Q: How does a binder cover exposed hydrophobic side chains while accommodating the charged ones around them? That is the problem at this site on a 3-hydroxyacyl-CoA dehydrogenase C-terminal domain-containing protein from Alveolata.

The target sequence is: MGKTCSTSRDTPGFIANRILMPYINEAIFALYENVGTAEDIDKTMKLGTNVPMGPLTLADFVGLDTCLAIMNVLHNDLGDSKYRPCPLLVNYVNAGFLGRKSGRGFYEY

The starting nanobody, numbered sequentially rather than by an antibody scheme, is: QVQLQESGGGLVQAGGSLRLSCAASGTSVSQHEMGWYRQAPGKERELVASIIWLGITNYADSVKGRFTISRDNAKNTVYLQMNSLKPEDTAVYYCAVIKDPTGSLKDATYYWGQGTQVTVSS

The two are predicted to dock like this:
């Protein structure tokens, strides 16, 4: 877990990235498609899954550049378009909105 | 009530190591963001490391590769392993729990420990 990803396919760090990053990417697609605000998406996921942090808050914590890099690895390695990074994620990274470390991402810090 | 008790600070020579502990009560270290912050004299308090419920961590650039945050959920305790210490690491180190109902930090409440002094001599 954390910012350093393991190379082993059966480690918790690889498993979390394999599932967690596509989950975050889908939340970004929901934002991109105007399904709800960032706050609405996070609140719904916190309440619906009883987790302490919603996916867009989690993305800002991890760093949007890190999320993008991991999605690119998954997309390239697995060869399936369902792992493509959301265009909104790409645009935020290009604009320098990297999350907490940059002072803003999906939220302002 | 939320209480955080830091321990493990002290005087150490440059290049040395220390392990800080933060025992929590009145809250669960597994359900909130936990962080280590530090404050040198005349400076603002700054984030050193944080950990969230999934075990994902963040570090200040100045400590990456030298410090490791971890937790033991059974003991309700958070640790900071500090290796390759430098004189600029000298500060009071504070454990914090961040309770953030919205996830944006806008409405977050920070609960702080008393702090533990770390002094790194050259």

A: Burying nonpolar surface generally helps, while buried polar groups need partners to replace water. All structures and binding effects here are computed, not measured, and may be mistaken.

Q: Binder Leu54, in CDR2, rests against target Met1 and Leu20. Is the swap Leu54Phe enhancing, neutral or detrimental?

A: Detrimental to predicted affinity. The ring loses both contacts and only grazes target Leu58, so shape probably matters as well as hydrophobicity.

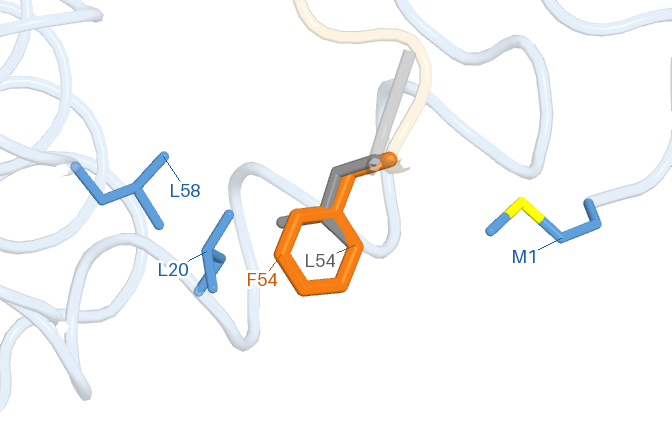
Leu54Phe beside target Met1, Leu20 and Leu58, with the old side chain gray, the new one orange and target residues blue. In every panel, a dashed line is a polar contact in that particular model; the text follows the consensus of the predictions, so the two can differ.

Q: Binder Thr57, in CDR2, brushes target Gly2 and Phe61. How does Thr57Ser rank against the baseline, the best design so far?

A: About level in predicted binding, so threonine stays. Serine still skims Phe61, suggesting that the missing methyl contributes little.

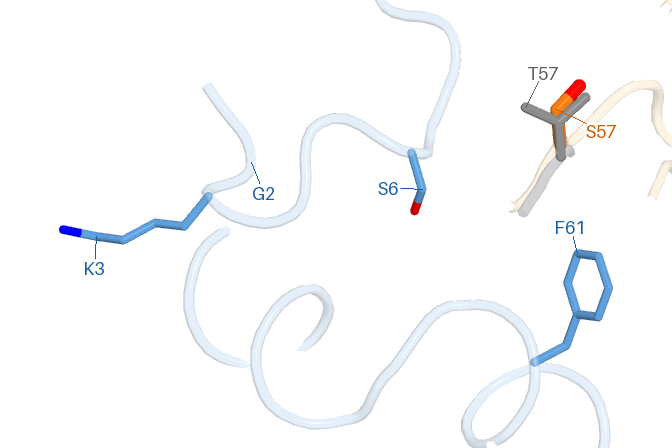
Thr57Ser with target Gly2, Lys3, Ser6 and Phe61.

Q: CDR2's Ile56 lies against target Met1, Phe61 and Val62. Would I regret ordering Ile56Gln?

A: Probably; modelled binding weakens. Glutamine keeps only the Phe61 contact, and its amide likely suits this nonpolar patch poorly.

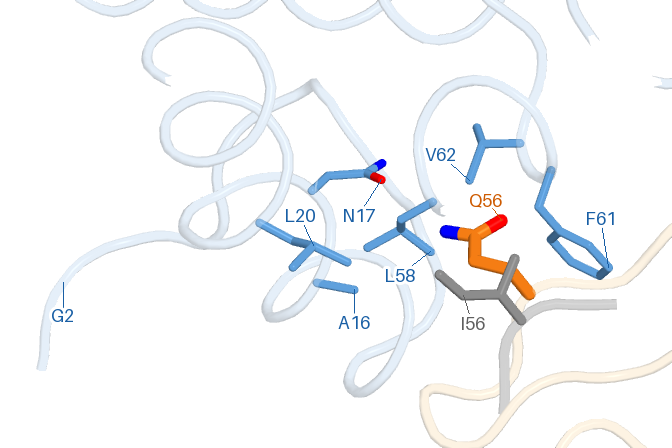
Ile56Gln with target residues including Leu20, Leu58, Phe61 and Val62.

Q: How would you classify Ile56Asn, which puts a shorter amide at that patch?

A: As detrimental in the prediction. Again only target Phe61 remains in contact. Neither amide seems able to replace isoleucine's branched hydrocarbon.

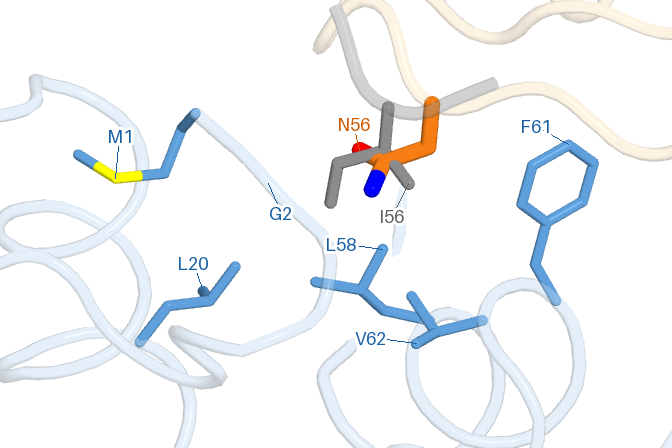
Ile56Asn with target residues including Met1, Phe61 and Val62.

Q: CDR2's Trp53 covers target Val51, Pro52 and Met53. Where does Trp53Met rank?

A: Far below the baseline in expected binding. No reliable bound arrangement emerges, so the new contacts are unknown. A flexible chain may be a poor substitute for a flat ring.

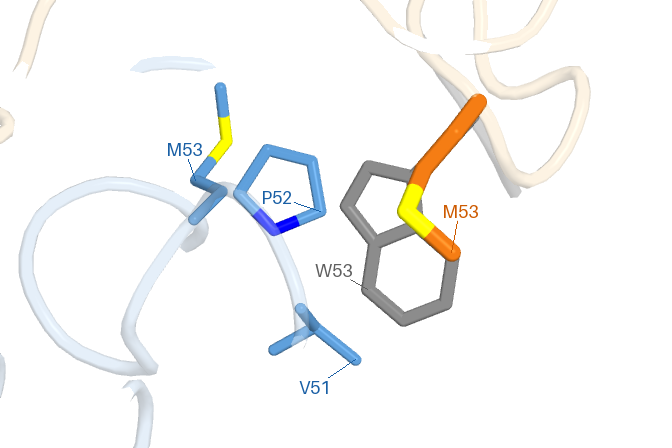
Trp53Met with target Val51, Pro52 and Met53.

Q: In CDR3, the backbone of Gly103 hydrogen-bonds to target Thr57. Is Gly103Ala an order I'd regret?

A: Probably; predicted binding is much worse, and the variant cannot be placed with confidence. The loop may need glycine's small size or unusual backbone angles.

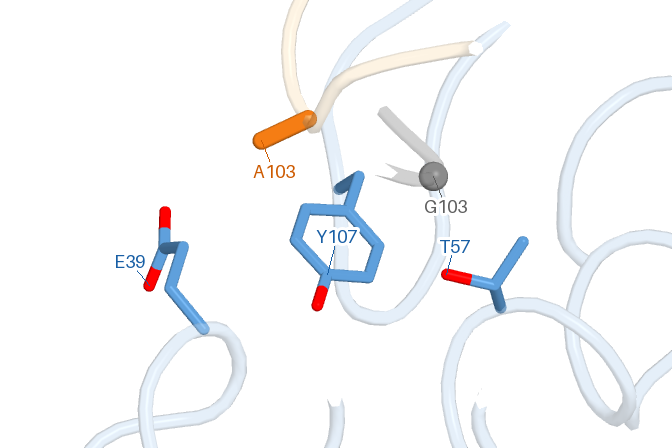
Gly103Ala laid onto the earlier design's pose, with target Glu39, Thr57 and Tyr107.

Q: Back at binder Leu54, against target Met1 and Leu20, does Leu54His enhance affinity, harm it or leave it alone?

A: It is predicted to harm it greatly, leaving the binding geometry uncertain. Both rings tried here fare worse than leucine, and histidine's polarity may add a further cost.

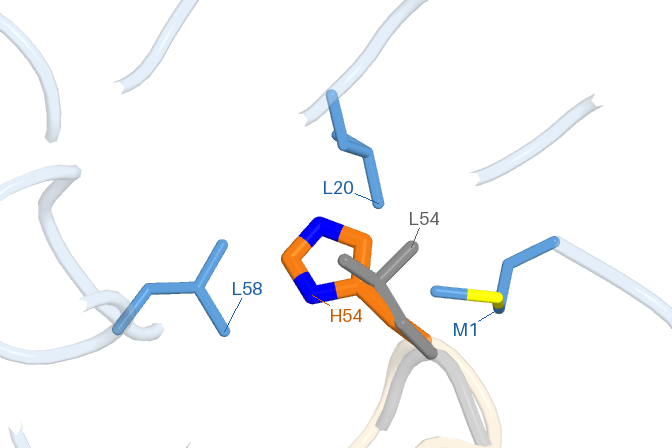
Leu54His with target Met1, Leu20 and Leu58.

Q: CDR2's Asn58 touches target Phe61 and hydrogen-bonds to its backbone. How does Asn58Arg compare with the baseline?

A: Above it in predicted binding, so this variant becomes the baseline. Arginine gives up the hydrogen bond but lies against target Phe61 and Arg100. The added packing may outweigh bringing two positive charges together, though the contacts don't settle that.

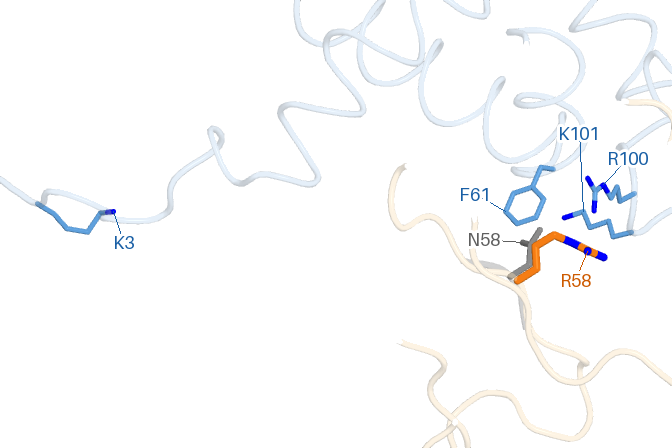
Asn58Arg with target Lys3, Phe61, Arg100 and Lys101.

Q: CDR1's Gln31 grazes target Pro52, and CDR3's Leu105 sits against target Arg100 and Tyr109. Would I regret Gln31Asn/Leu105Tyr?

A: Very likely; computed binding falls sharply. Asn31 still grazes Pro52. Tyr105 keeps leucine's partners, reaches target Thr57 and hydrogen-bonds to Arg100. Elsewhere, binder Asp100 gains a backbone hydrogen bond to target Lys46, while binder Ile52 loses target Met53. These contacts don't explain so large a drop, and neither swap can be blamed alone.

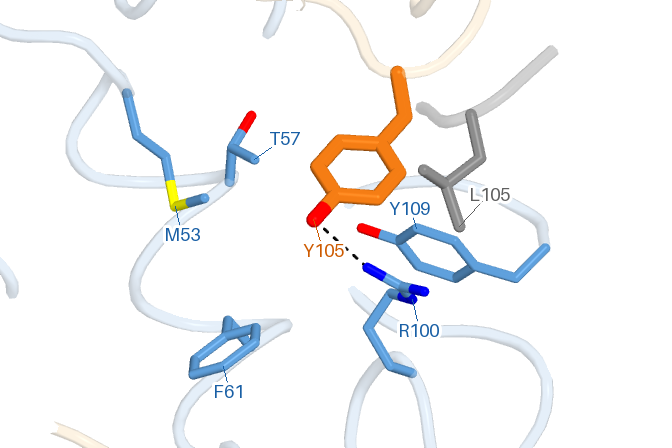
Leu105Tyr with target Met53, Thr57, Phe61, Arg100 and Tyr109.

Q: CDR1's Glu33 starts out touching target Phe61 and forming a salt bridge with target Arg100. Which class does Glu33Gly fall into?

A: Strongly detrimental, as modelled, with no trustworthy pose. Glycine cannot form the salt bridge and may also loosen the loop.

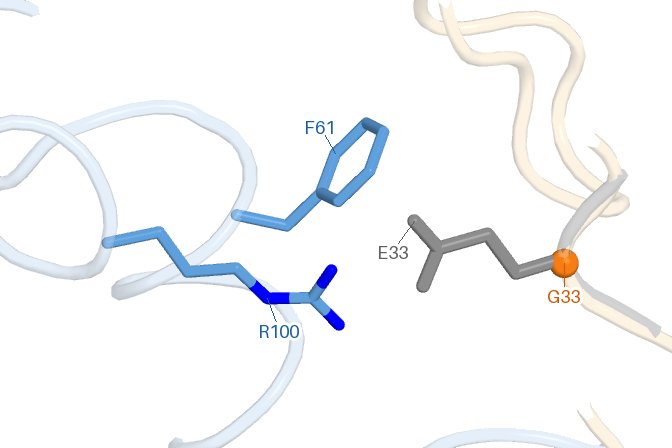
Glu33Gly laid onto the earlier design's pose, with target Phe61 and Arg100.

Q: CDR2's Ile52 meets target Met53 and Phe61, while CDR3's Lys106 just reaches target Glu108. Where would you place Ile52Thr/Lys106Ile?

A: Far below the baseline for predicted binding, and without a dependable picture of the complex. Losing isoleucine's packing at 52 is a plausible cause, but the two swaps aren't separated.

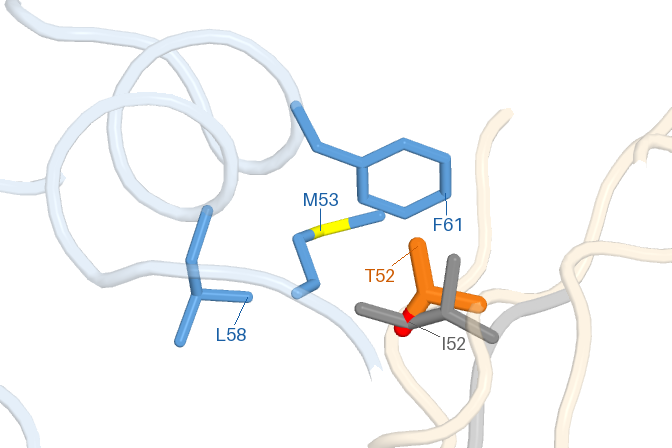
Ile52Thr laid onto the earlier design's pose, with target Met53, Leu58 and Phe61.

Q: Binder Ile56 now contacts target Phe61 and Val62, and binder Thr57 skims Phe61. Would I be sorry to order Ile56Thr/Thr57Ile?

A: Probably; binding is expected to weaken. Thr56 keeps Phe61 but loses Val62, and Ile57 still only skims Phe61. This echoes the earlier polar swaps at 56, although either change could contribute.

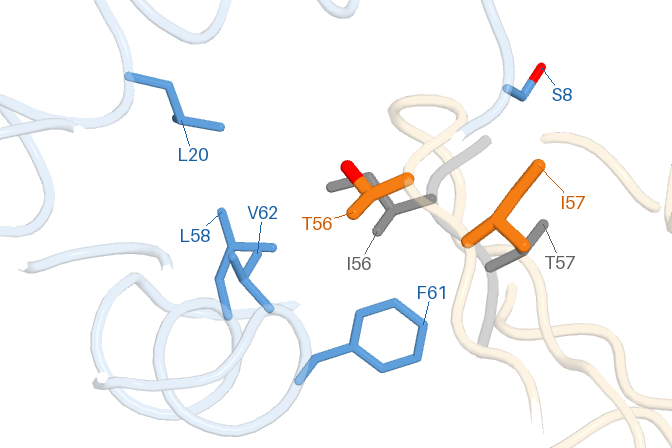
Ile56Thr/Thr57Ile with target Ser8, Leu20, Leu58, Phe61 and Val62.

Q: Binder Gln31 lightly touches target Pro52, and binder Trp53 spans target Val51, Pro52 and Met53. Is Gln31Arg/Trp53Tyr enhancing, neutral or detrimental?

A: Enhancing, by prediction, and both swaps join Asn58Arg in the baseline. Arg31 settles against Pro52 and hydrogen-bonds to the backbone of target Asn50, while Tyr53 keeps tryptophan's partners. Arginine's reach may help while the ring preserves the packing, but the credit belongs to the pair.

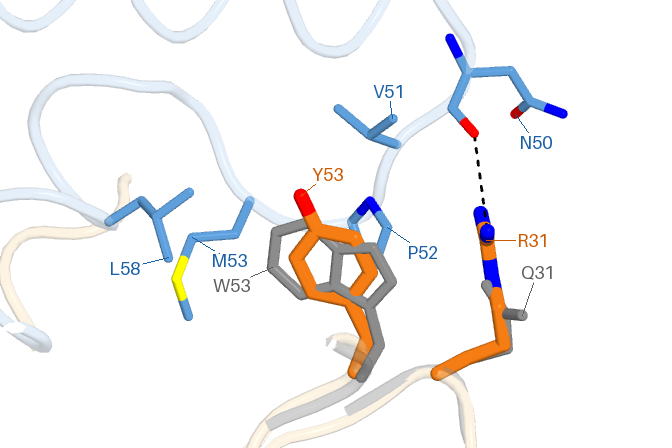
Gln31Arg/Trp53Tyr with target Asn50, Val51, Pro52, Met53 and Leu58.

Q: Binder Thr57 still makes glancing contact with target Phe61. How does Thr57Ser rank against this baseline?

A: Roughly level again in modelled binding, and it isn't kept. Serine makes the same faint contact, consistent with a peripheral position.

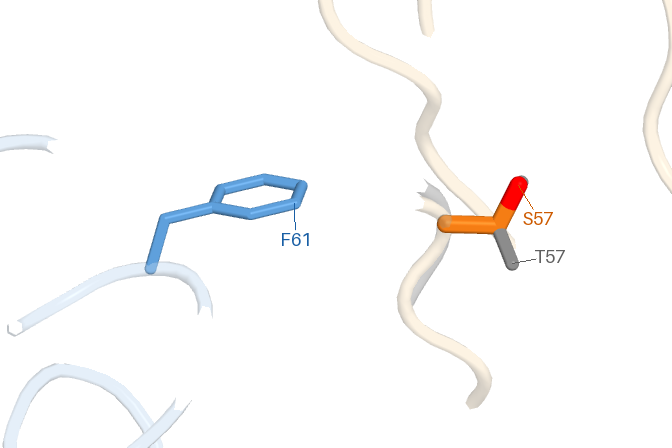
Thr57Ser beside target Phe61.

Q: CDR3's Pro101 hydrogen-bonds through its backbone to target Lys46. Is Pro101Tyr something I'd regret?

A: No, predicted binding improves, and the swap enters the baseline. Tyr101 keeps that bond, while the backbone hydrogen bond to target Thr57 passes from binder Gly103 to binder Thr102. The ring shows no clear new packing, so removing proline's constraint may let the loop settle better.

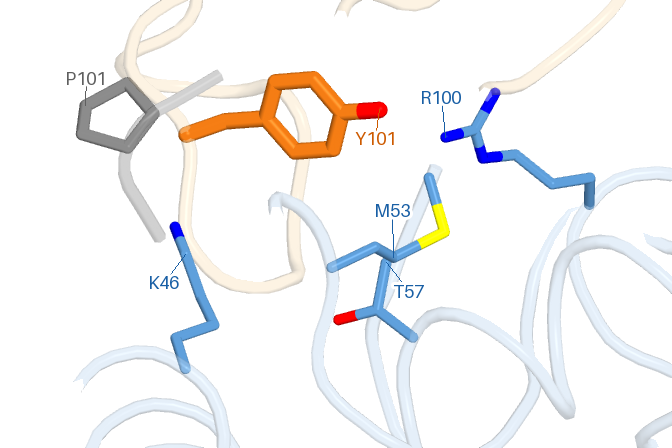
Pro101Tyr with target Lys46, Met53, Thr57 and Arg100.

Q: Binder Gly103 now just brushes target Thr57, Tyr107 and Tyr109. How do you classify Gly103Asp?

A: Severely detrimental to computed affinity, so glycine stays. Asp103 forms a salt bridge with target Lys46, makes a backbone hydrogen bond to target Thr57 and leans on target Tyr107, but it also approaches the negative target Asp42. Binder Glu33 and Tyr101 gain packing against target Phe61 and Met53 respectively, while binder Tyr101 and Thr102 lose their backbone bonds. Repulsion may contribute, but alanine's earlier result suggests that the loop tolerates side chains here poorly.

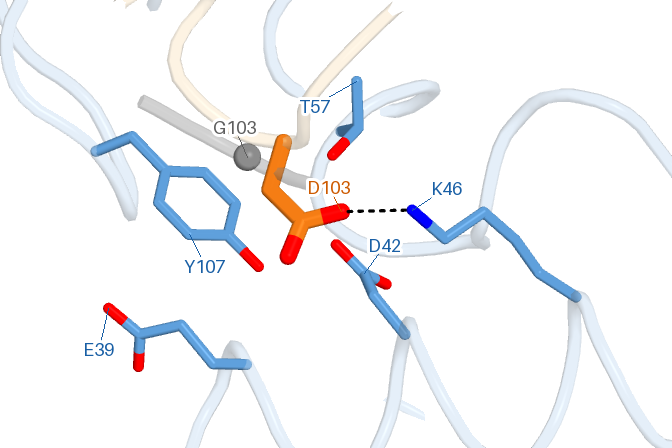
Gly103Asp with target Glu39, Asp42, Lys46, Thr57 and Tyr107.

Q: Which design comes out best overall?

A: The one carrying Gln31Arg/Trp53Tyr/Asn58Arg/Pro101Tyr. Its predicted binding is far better than the starting design's, and its interface is modelled with confidence.

Its sequence is: QVQLQESGGGLVQAGGSLRLSCAASGTSVSRHEMGWYRQAPGKERELVASIIYLGITRYADSVKGRFTISRDNAKNTVYLQMNSLKPEDTAVYYCAVIKDYTGSLKDATYYWGQGTQVTVSS

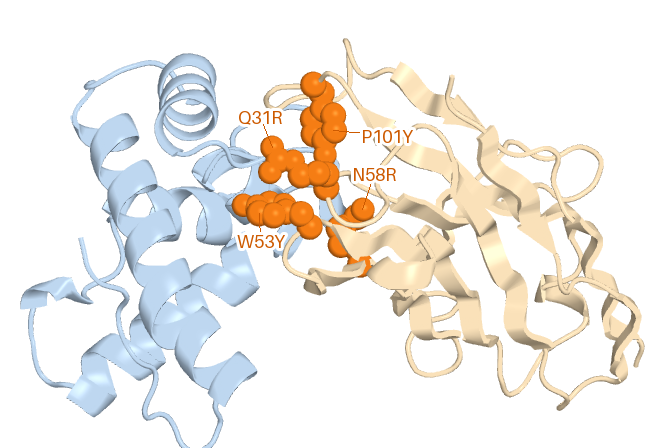
The whole final complex, with the target pale blue, the binder pale orange and side chains that differ from the start as orange spheres.

Q: What does this target want from a binder?

A: The predictions favor a hydrophobic CDR2, with Ile52 against target Met53 and Phe61, Leu54 against target Leu20 and Leu58, and Ile56 against target Phe61 and Val62. An aromatic ring at 53 covers target Val51, Pro52 and Met53. Binder Ser50 and Arg58 add packing around Phe61, while position 57 accepts threonine or serine.

In CDR1, they favor Glu33 paired with target Arg100, and Arg31 reaching the backbone of target Asn50, at least alongside Tyr53. In CDR3, Tyr101 and Thr102 offer their backbones to target Lys46 and Thr57, Ser104 meets target Tyr107, and Leu105 rests on target Arg100 and Tyr109.

The predictions argue against rings at binder position 54, polar residues at 56, methionine at 53, stripping away the Glu33 side chain and replacing Gly103. Even a new hydrogen bond or salt bridge may not pay when it disturbs the surrounding fit.